# Reshaping an antibody against PurS

The surface this antibody covers on PurS, a phosphoribosylformylglycinamidine synthase subunit from Armatimonadota, combines a helix bearing lysines and glutamates, loops rich in hydrophobic side chains, and parts of neighboring strands. All structures and effects described here come from computation, so real binding may differ.

Target: MARVKVTVTLKPALLDSQGKVVQSALTQLGYEGVDGVRIGKYVELTVPDSENIDAQVKEMCEKLLSNPVIEDYQFEVIR

Starting antibody Fv: VH: EVQLQESGPGLVKPSETLSLTCTVSGDPGSKFRLNWIRQPPGRALEWMGYINYLGFTSYSLSLRSRITISRDTSKNQYSLRLSSVTAADTAMYYCALDDLGDEIKSYWGQGTTVTVSS VL: DIVLTQSPSSLSASVGDRVTITCRASESVSQEGIDLLHWFQQKPGKAPKLLIYLNTFLQSGVPSRFSGSGSGTDFTLTISSLQPEDFATYYCQQVDRLLYTFGQGTKLEIK

In silico complex, binder last:
């Protein structure tokens, strides 16, 4: 079995409204110079270890774990 | 600049298989979906399906039992096969490429007409 | 399938008019606060051309008189001052899921 860690974020050009709310809150708490806060999804899964695991994970991301029209993803496979 | 060109027979007999090719020139980018869209004469656009840069396909529910979209990776060509055609399949057929980069772009071929007739 | 219903099916307008075309989805086409809806223009004998992607983003080279608005299930394409080259058929398209759909089209004719 292998562990897969997936990170999914909105594409840079799209407004991250959750990130804007967090940025405002950090400024109100006194943290100056904070910019570019991005909030994403993090998915961990355990899958059977196989030689085509990278292709399988990409397919999962394309079909379900992300929406490629509006999101970018990256993942790490840990054996 | 990405350019697309549809090709294939303009006349197909009922019950046979419609087969078209889309040839893509230029750099489509690292993430894209290659769509087939058709338009019957005087009618609305109908999305048929796509194949993405990984070879994953998605088909409209109305056509999924009759459609296959595939890619020839060595020649940058994409194929549409539609089996068991009827007169209702007479249309202009387009291939269209969606570049899913930071800015979405859509590239279309000129279309090719297919008539289903005895 | 998500059904997109455009209104009106056709309209006539004069150069200089403000024109609005609506697209209503049978279910929400939003994800993460982003509306997954495109607008296309098609002139007779030509392939469709992308005007607006993700509801509000103008494609490069498209005049600023075109704009998109709305959210969720109800969307509007606006042409603020109609020009002679704007007479065409307009389609909305949803791209929210694996299954894309087009609206039935709105034909814009010169009065």
């Amino acid at each position: 079995m292998a562990r897969v860690k997936v990170t999914v974020t909105l594409k840079p050009a799209l407004l991250d409204s959750q990130g804007k709310v967090v940025q405002s809150a950090l400024t109100q708490l006194g943290y100056e110079g904070v910019d570019g806060v991005r909030i994403g999804k993090y998915v961990e899964l355990t899958v059977p270890d196989s030689e085509n695991i990278d292709a399988q994970v990409k397919e999962m991301c394309e079909k379900l774990l992300s929406n490629p029209v509006i999101e970018d993803y990256q993942f790490e496979v840990i054996r | 600049e990405v350019q697309l060109q549809e090709s294939g027979p303009g006349l197909v007999k009922p019950s046979e298989t419609l087969s078209l090719t889309c040839t893509v020139s230029g750099d489509p980018g690292s993430k894209f979906r290659l769509n087939w869209i058709r338009q019957p004469p005087g009618r609305a656009l109908e999305w048929m399906g796509y194949i993405n840069y990984l070879g994953f396909t998605s088909y409209s529910l109305s056509l999924r039992s009759r459609i296959t979209i595939s890619r020839d990776t060595s020649k940058n060509q994409y194929s549409l096969r539609l089996s068991s055609v009827t007169a209702a399949d007479t249309a202009m057929y387009y291939c269209a490429l969606d570049d899913l980069g930071d800015e979405i772009k859509s590239y279309w071929g000129q279309g090719t007409t297919v008539t289903v007739s005895s | 399938d998500i059904v997109l219903t455009q209104s009106p099916s056709s309209l006539s307008a004069s150069v200089g008019d403000r024109v609005t075309i609506t697209c209503r989805a049978s279910e929400s086409v939003s994800q993460e606060g982003i509306d997954l809806l495109h607008w296309f223009q098609q002139k007779p004998g030509k392939a469709p051309k992308l005007l607006i992607y993700l509801n509000t983003f103008l494609q490069s080279g498209v005049p600023s008189r075109f704009s998109g608005s709305g959210s969720g299930t109800d969307f509007t394409l606006t042409i603020s001052s109609l020009q002679p080259e704007d007479f065409a058929t307009y389609y909305c398209q949803q791209v929210d899921r694996l299954l894309y759909t087009f609206g039935q089209g709105t034909k814009l004719e010169i009065k």

Numbering runs sequentially along each chain rather than following an antibody scheme. Antibody residues are marked heavy or light; all others belong to the target. Each trial modifies the reference, the best design so far, and is compared with it.

## Trial 1

Heavy Lys31 grazes Tyr73, and heavy Ile104 grazes Val69. With arginine in place of the lysine and leucine in place of the isoleucine, would the antibody lose grip?

No, its predicted grip stays about the same, and the reference stands. The arginine bonds to the backbone of Pro68 and Glu71 and pairs with Asp72, but repulsion from nearby Lys11 may offset this. The leucine remains peripheral.

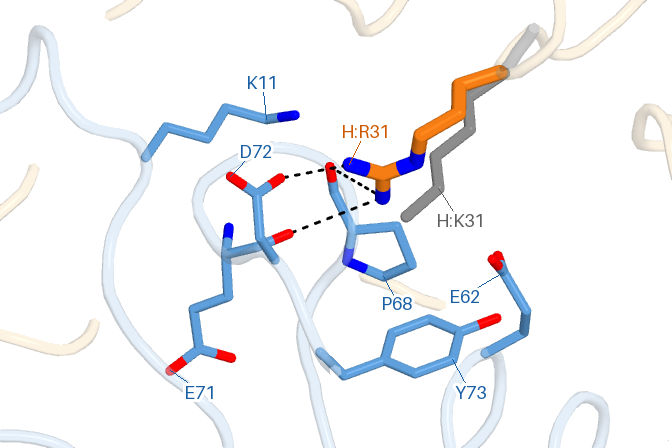
Arginine in place of heavy Lys31 near Lys11, Pro68, Glu71 and Asp72, with the old side chain gray, the new one orange and target residues blue. The close-ups each come from a single predicted structure, whose polar contacts are dashed; the text goes by what most predictions agree on, which may be fewer bonds.

## Trial 2

Heavy Phe56 rests against Lys63, and light Leu36 against Val69 and Ile70. How would binding shift with tryptophan in place of heavy Phe56 and tyrosine in place of light Leu36?

It is predicted to weaken greatly, and both are dropped. No reliable arrangement of the complex emerges. Either larger side chain could crowd the interface.

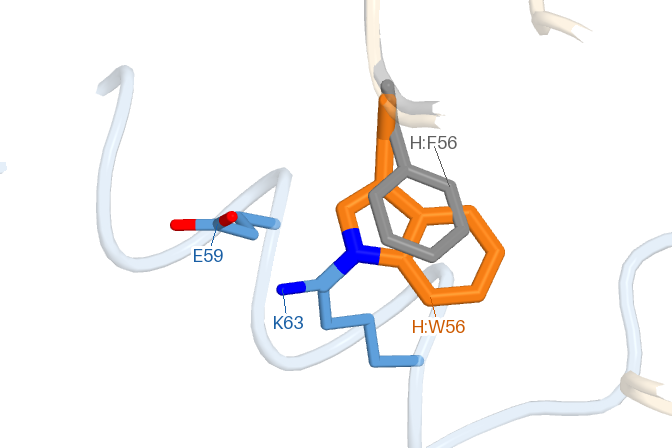
Tryptophan in place of heavy Phe56, with Glu59 and Lys63.

## Trial 3

Heavy Arg33 brushes Glu62, Pro68 and Val69, while heavy Leu100 lies against Pro68 and bonds to Lys11 through its backbone. Are proline in place of the arginine and phenylalanine in place of the leucine likely to make the antibody stickier?

No, it is predicted to be less sticky, so neither stays. The docking is too uncertain to read contacts from, though proline could distort the first heavy-chain binding loop.

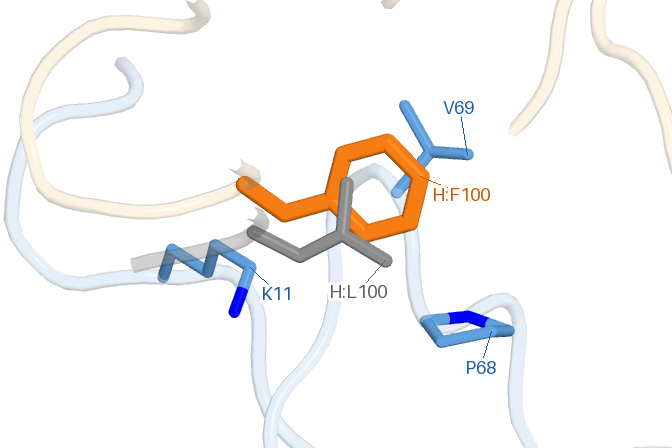
Phenylalanine in place of heavy Leu100, with Lys11, Pro68 and Val69.

## Trial 4

Would aspartate in place of heavy Phe56, which meets Lys63, and valine in place of heavy Leu100, which meets Lys11 and Pro68, loosen the grip?

Yes, the modelled grip loosens, and the reference stands. The valine keeps the backbone bond but leans on Val69 instead of Pro68. The aspartate lies against Lys63 and Glu59, whose matching negative charge plausibly repels it.

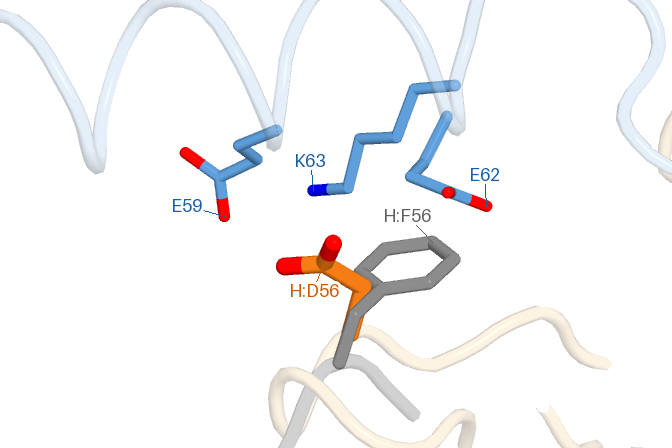
Aspartate in place of heavy Phe56, with Glu59, Glu62 and Lys63.

## Trial 5

On the helix, heavy Leu54 contacts Lys58 and Glu62, and heavy Phe56 contacts Lys63. How would binding shift with aspartate in place of the leucine and isoleucine in place of the phenylalanine?

It is predicted to strengthen, and this becomes the reference. The aspartate forms a salt bridge with Lys58, and the isoleucine nestles against Lys58, Glu59 and Glu62. Heavy Tyr50 gains a hydrogen bond to Glu62, and light Gln31 one to Glu71. Together, the replacements may seat the loop better on the helix.

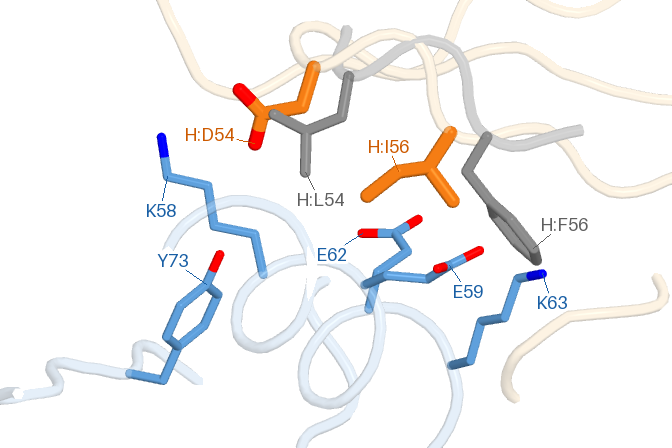
Aspartate in place of heavy Leu54 and isoleucine in place of heavy Phe56, with Lys58, Glu59, Glu62 and Lys63.

## Trial 6

Heavy Tyr50 hydrogen-bonds to Glu62, and light Leu98 leans on Lys63. Would leucine in place of the tyrosine and methionine in place of light Leu98 make the antibody stickier?

No, predicted stickiness falls, and both are discarded. The methionine reaches Glu62 and Lys63, but the new leucine has no hydroxyl to offer Glu62. Heavy Arg33 also loses a salt bridge to that glutamate, so lost polar partners are a likely cause.

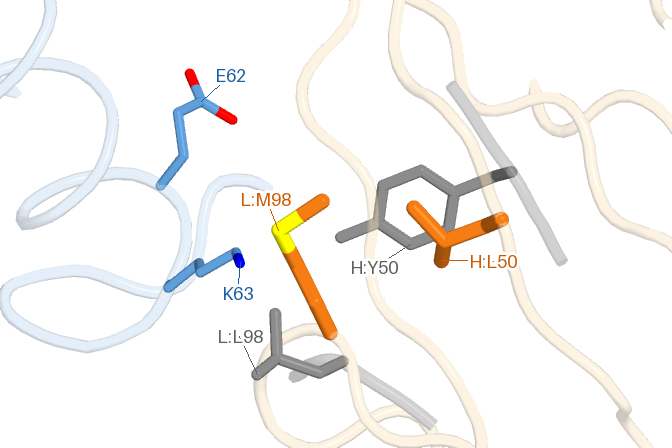
Leucine in place of heavy Tyr50 and methionine in place of light Leu98, with Glu62 and Lys63.

## Trial 7

Heavy Leu100 now contacts Lys11, Pro68 and Val69, while light Phe57 covers Leu14. With phenylalanine in place of heavy Leu100 and asparagine in place of light Phe57, would the grip loosen?

No, the computed grip is about the same, and the reference stands. The new phenylalanine preserves the leucine's contacts, while the asparagine lets go of Leu14. This tolerance casts suspicion on the proline in trial 3.

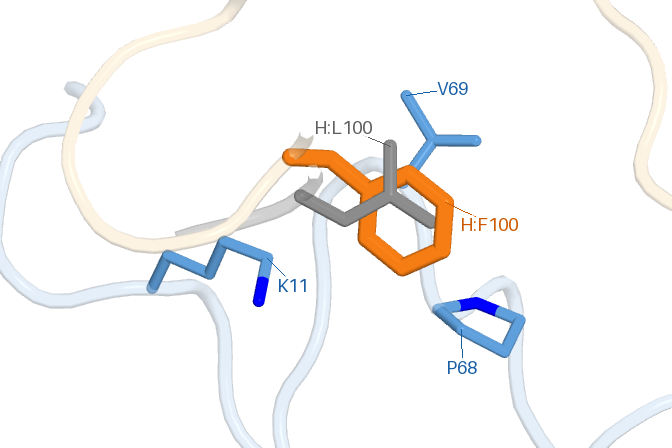
Phenylalanine in place of heavy Leu100, with Lys11, Pro68 and Val69.

## Trial 8

Light Phe57 covers Leu14, and light Arg97 bonds to the backbone of Leu64. How would binding shift with valine in place of the phenylalanine and lysine in place of the arginine?

It is expected to shift little, and neither is kept. The valine has no lasting contact, and the lysine only skims Asn67. Both original contacts therefore seem dispensable.

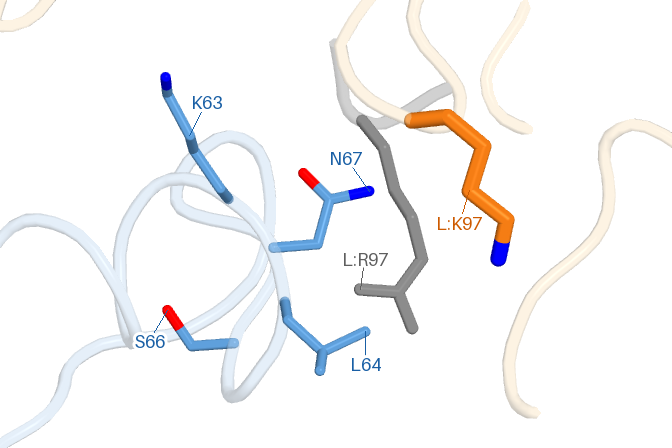
Lysine in place of light Arg97, with Lys63, Leu64 and Asn67.

## Trial 9

Light Glu32 pairs with Lys41 but sits near the like-charged Glu71. Would lysine in place of it, with isoleucine in place of light Phe57 over Leu14, make the antibody stickier?

No, predicted stickiness hardly changes, so the reference stands. The lysine pairs with Glu71 and touches Leu10, while the isoleucine just reaches Leu14. Light Gln31 loses its bond to Glu71, so the charge reversal may merely exchange partners.

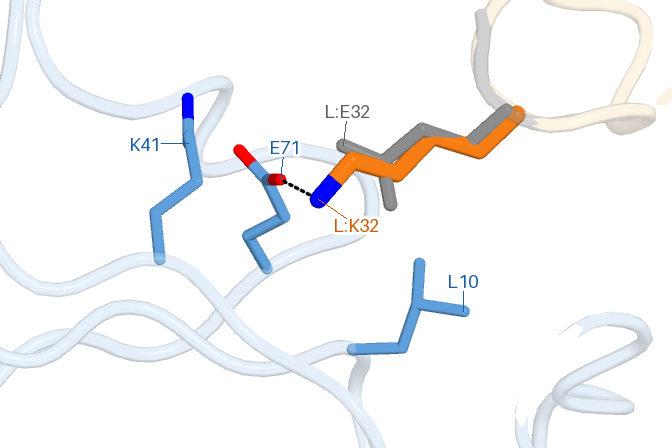
Lysine in place of light Glu32, with Leu10, Lys41 and Glu71.

## Trial 10

Heavy Gly101 lies just within reach of Lys11, and light Leu36 presses on Val69. Would alanine in place of the glycine and tryptophan in place of the leucine loosen the grip?

Yes, the predicted grip loosens sharply, and both are dropped. No dependable pose is found. As in trial 2, an aromatic ring at light position 36 may not fit, though the alanine could also strain its loop.

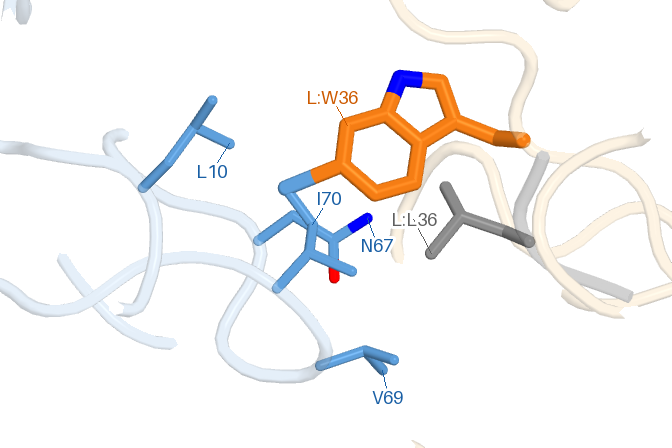
Tryptophan in place of light Leu36, with Leu10, Asn67, Val69 and Ile70.

## Trial 11

Heavy Asp54 pairs with Lys58, while light Val29 has no stable target contact. How would binding shift with leucine in place of each?

Predicted binding stays about level, and the reference stands. Heavy Leu54 again lies against Lys58 and Glu62; light Leu29 finds no partner. Hydrophobic contact apparently substitutes for the salt bridge, hinting that the isoleucine mattered more in trial 5.

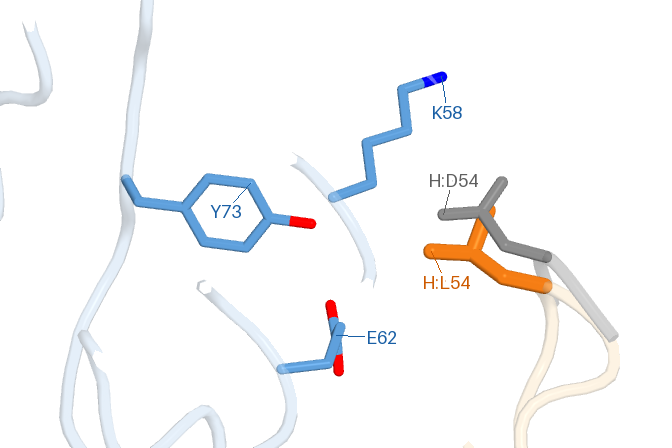
Leucine in place of heavy Asp54, with Lys58, Glu62 and Tyr73.

## Trial 12

Would glutamate in place of heavy Asp54, the partner of Lys58, and serine in place of heavy Gly101, at the fringe of Lys11, make the antibody stickier?

No, it is computed to be less sticky, and neither stays. The Lys58 salt bridge survives and the serine adds no contact, but heavy Arg33 and heavy Tyr50 lose their bonds to Glu62. The longer acid or the loss of glycine's flexibility may unsettle the fit.

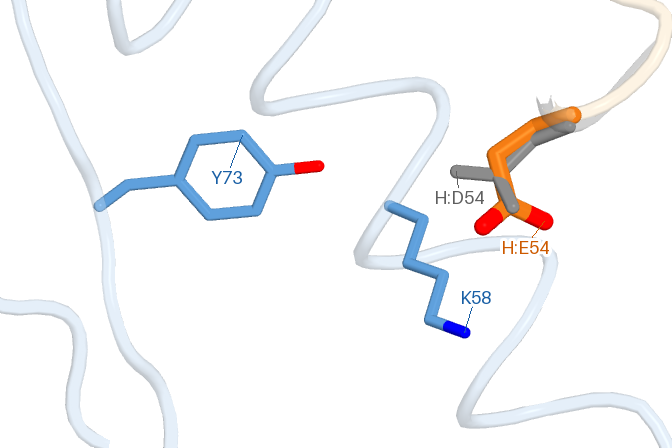
Glutamate in place of heavy Asp54, with Lys58 and Tyr73.

## Trial 13

Heavy Thr57 skims Lys63, and heavy Leu100 contacts Lys11, Pro68 and Val69. With asparagine in place of the threonine and methionine in place of the leucine, would the grip loosen?

No, the modelled grip holds about steady, and the reference stands. Both keep the old contacts. Heavy position 100 seems to accept several large hydrophobic side chains, and its backbone bond needs no particular one.

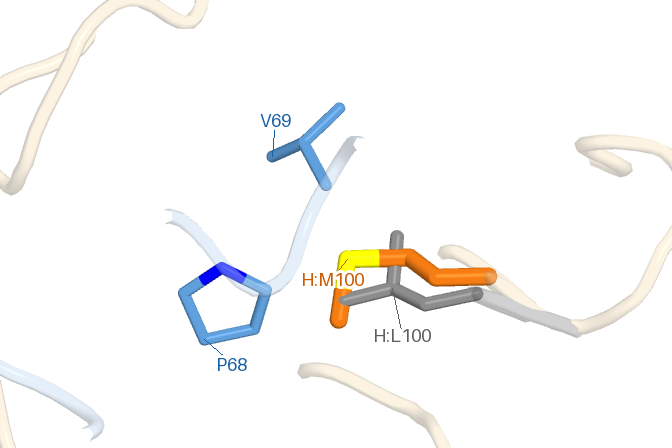
Methionine in place of heavy Leu100, with Pro68 and Val69.

## Trial 14

Heavy Tyr53 now only grazes Tyr73, and light Thr56 has no lasting target contact. How would binding shift with methionine in place of the tyrosine and serine in place of the threonine?

It is predicted to strengthen, and both enter the reference. Neither holds the target, but heavy Lys31 now rests on Pro68 and bonds to the backbone of Pro68 and Glu71. Removing the ring may let it settle, although similar bonds brought no gain in trial 1, leaving the cause uncertain.

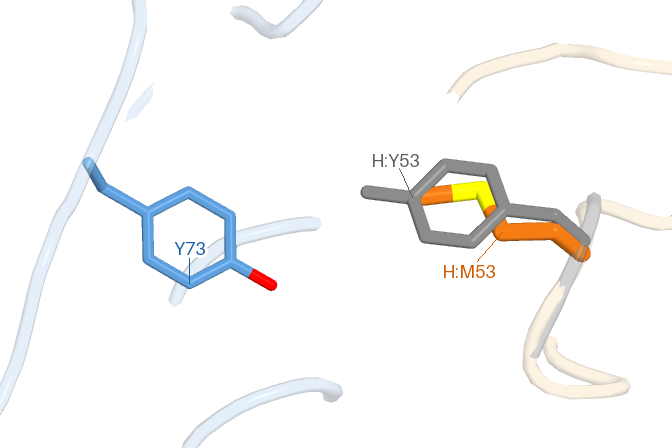
Methionine in place of heavy Tyr53, with Tyr73.

## Trial 15

Heavy Arg33 forms a salt bridge with Glu62, and light Glu32 sits near Glu71. Would glutamine in place of the arginine and aspartate in place of light Glu32 make the antibody stickier?

Yes, it is predicted to be stickier, and this becomes the reference. The glutamine hydrogen-bonds to Glu62, while the aspartate remains near Glu71's like charge. Heavy Tyr50 closes against Glu62, and light Val95 against Val69. Smaller side chains may allow a snugger fit, but neither can be credited alone.

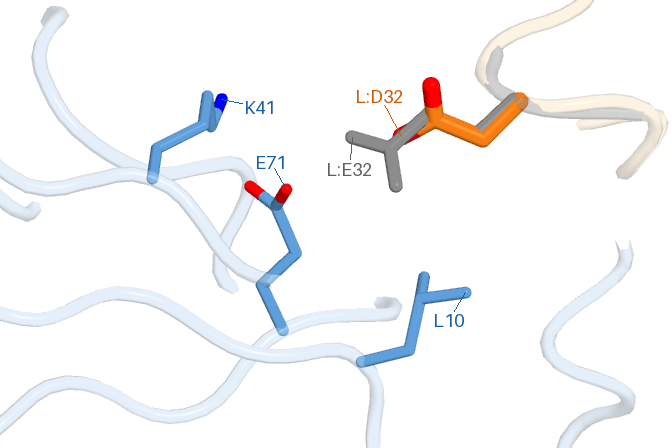
Aspartate in place of light Glu32, with Leu10, Lys41 and Glu71.

## Trial 16

Light Leu36 contacts Val69 and Ile70, and light Val95 also meets Val69. Would valine in place of light Leu36 and leucine in place of light Val95 loosen the grip?

Yes, the predicted grip loosens greatly, and the reference stands. The antibody shifts: the new valine merely brushes Ser17, the new leucine loses the target, and light Gln31 releases Asn67. Shape evidently matters here as well as hydrophobicity.

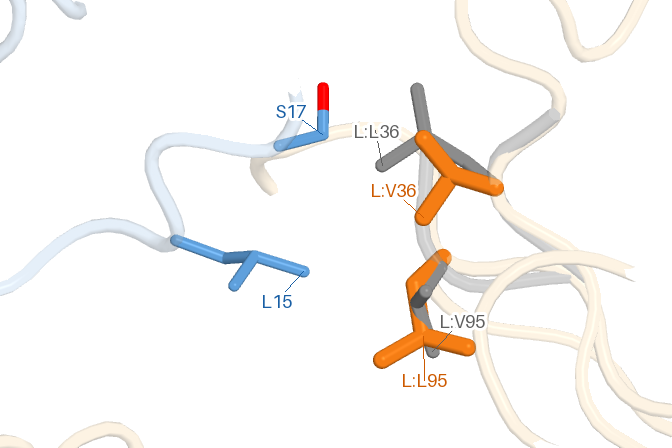
Valine in place of light Leu36 and leucine in place of light Val95 near Leu15 and Ser17, with the old antibody laid onto the new pose.

## What this target wants

The best design comes from trial 15 and carries the replacements of trials 5, 14 and 15. It is predicted to bind far better than the start, with a confidently modelled interface.

Final antibody: VH: EVQLQESGPGLVKPSETLSLTCTVSGDPGSKFQLNWIRQPPGRALEWMGYINMDGITSYSLSLRSRITISRDTSKNQYSLRLSSVTAADTAMYYCALDDLGDEIKSYWGQGTTVTVSS VL: DIVLTQSPSSLSASVGDRVTITCRASESVSQDGIDLLHWFQQKPGKAPKLLIYLNSFLQSGVPSRFSGSGSGTDFTLTISSLQPEDFATYYCQQVDRLLYTFGQGTKLEIK

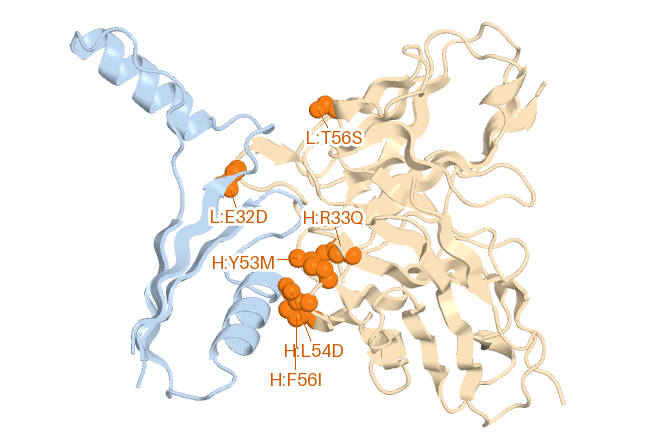
The final complex, with the target pale blue, the antibody pale orange and side chains that differ from the start as orange spheres.

On the helix, the predictions favor hydrogen-bond donors around Glu62, supplied by heavy Gln33, heavy Tyr50 and heavy Asn52. They favor isoleucine at heavy position 56, with aspartate or leucine at heavy position 54 facing Lys58.

On the loops, they favor fitted aliphatic side chains: light Ile34, light Leu36, light Leu54 and light Val95 cover the patch formed by Leu14, Val69 and Ile70. Heavy position 100 suits leucine, methionine or phenylalanine over Pro68, while heavy Lys31 and light Gln31 add polar anchors. Light positions 32, 57 and 97 appear forgiving.

The predictions argue most strongly against resizing light Leu36, since every design that does so fares far worse. They also caution against replacing heavy Gly101 or heavy Tyr50, and against proline at heavy position 33 or aspartate at heavy position 56. Each warning rests on paired replacements, so individual blame remains an inference.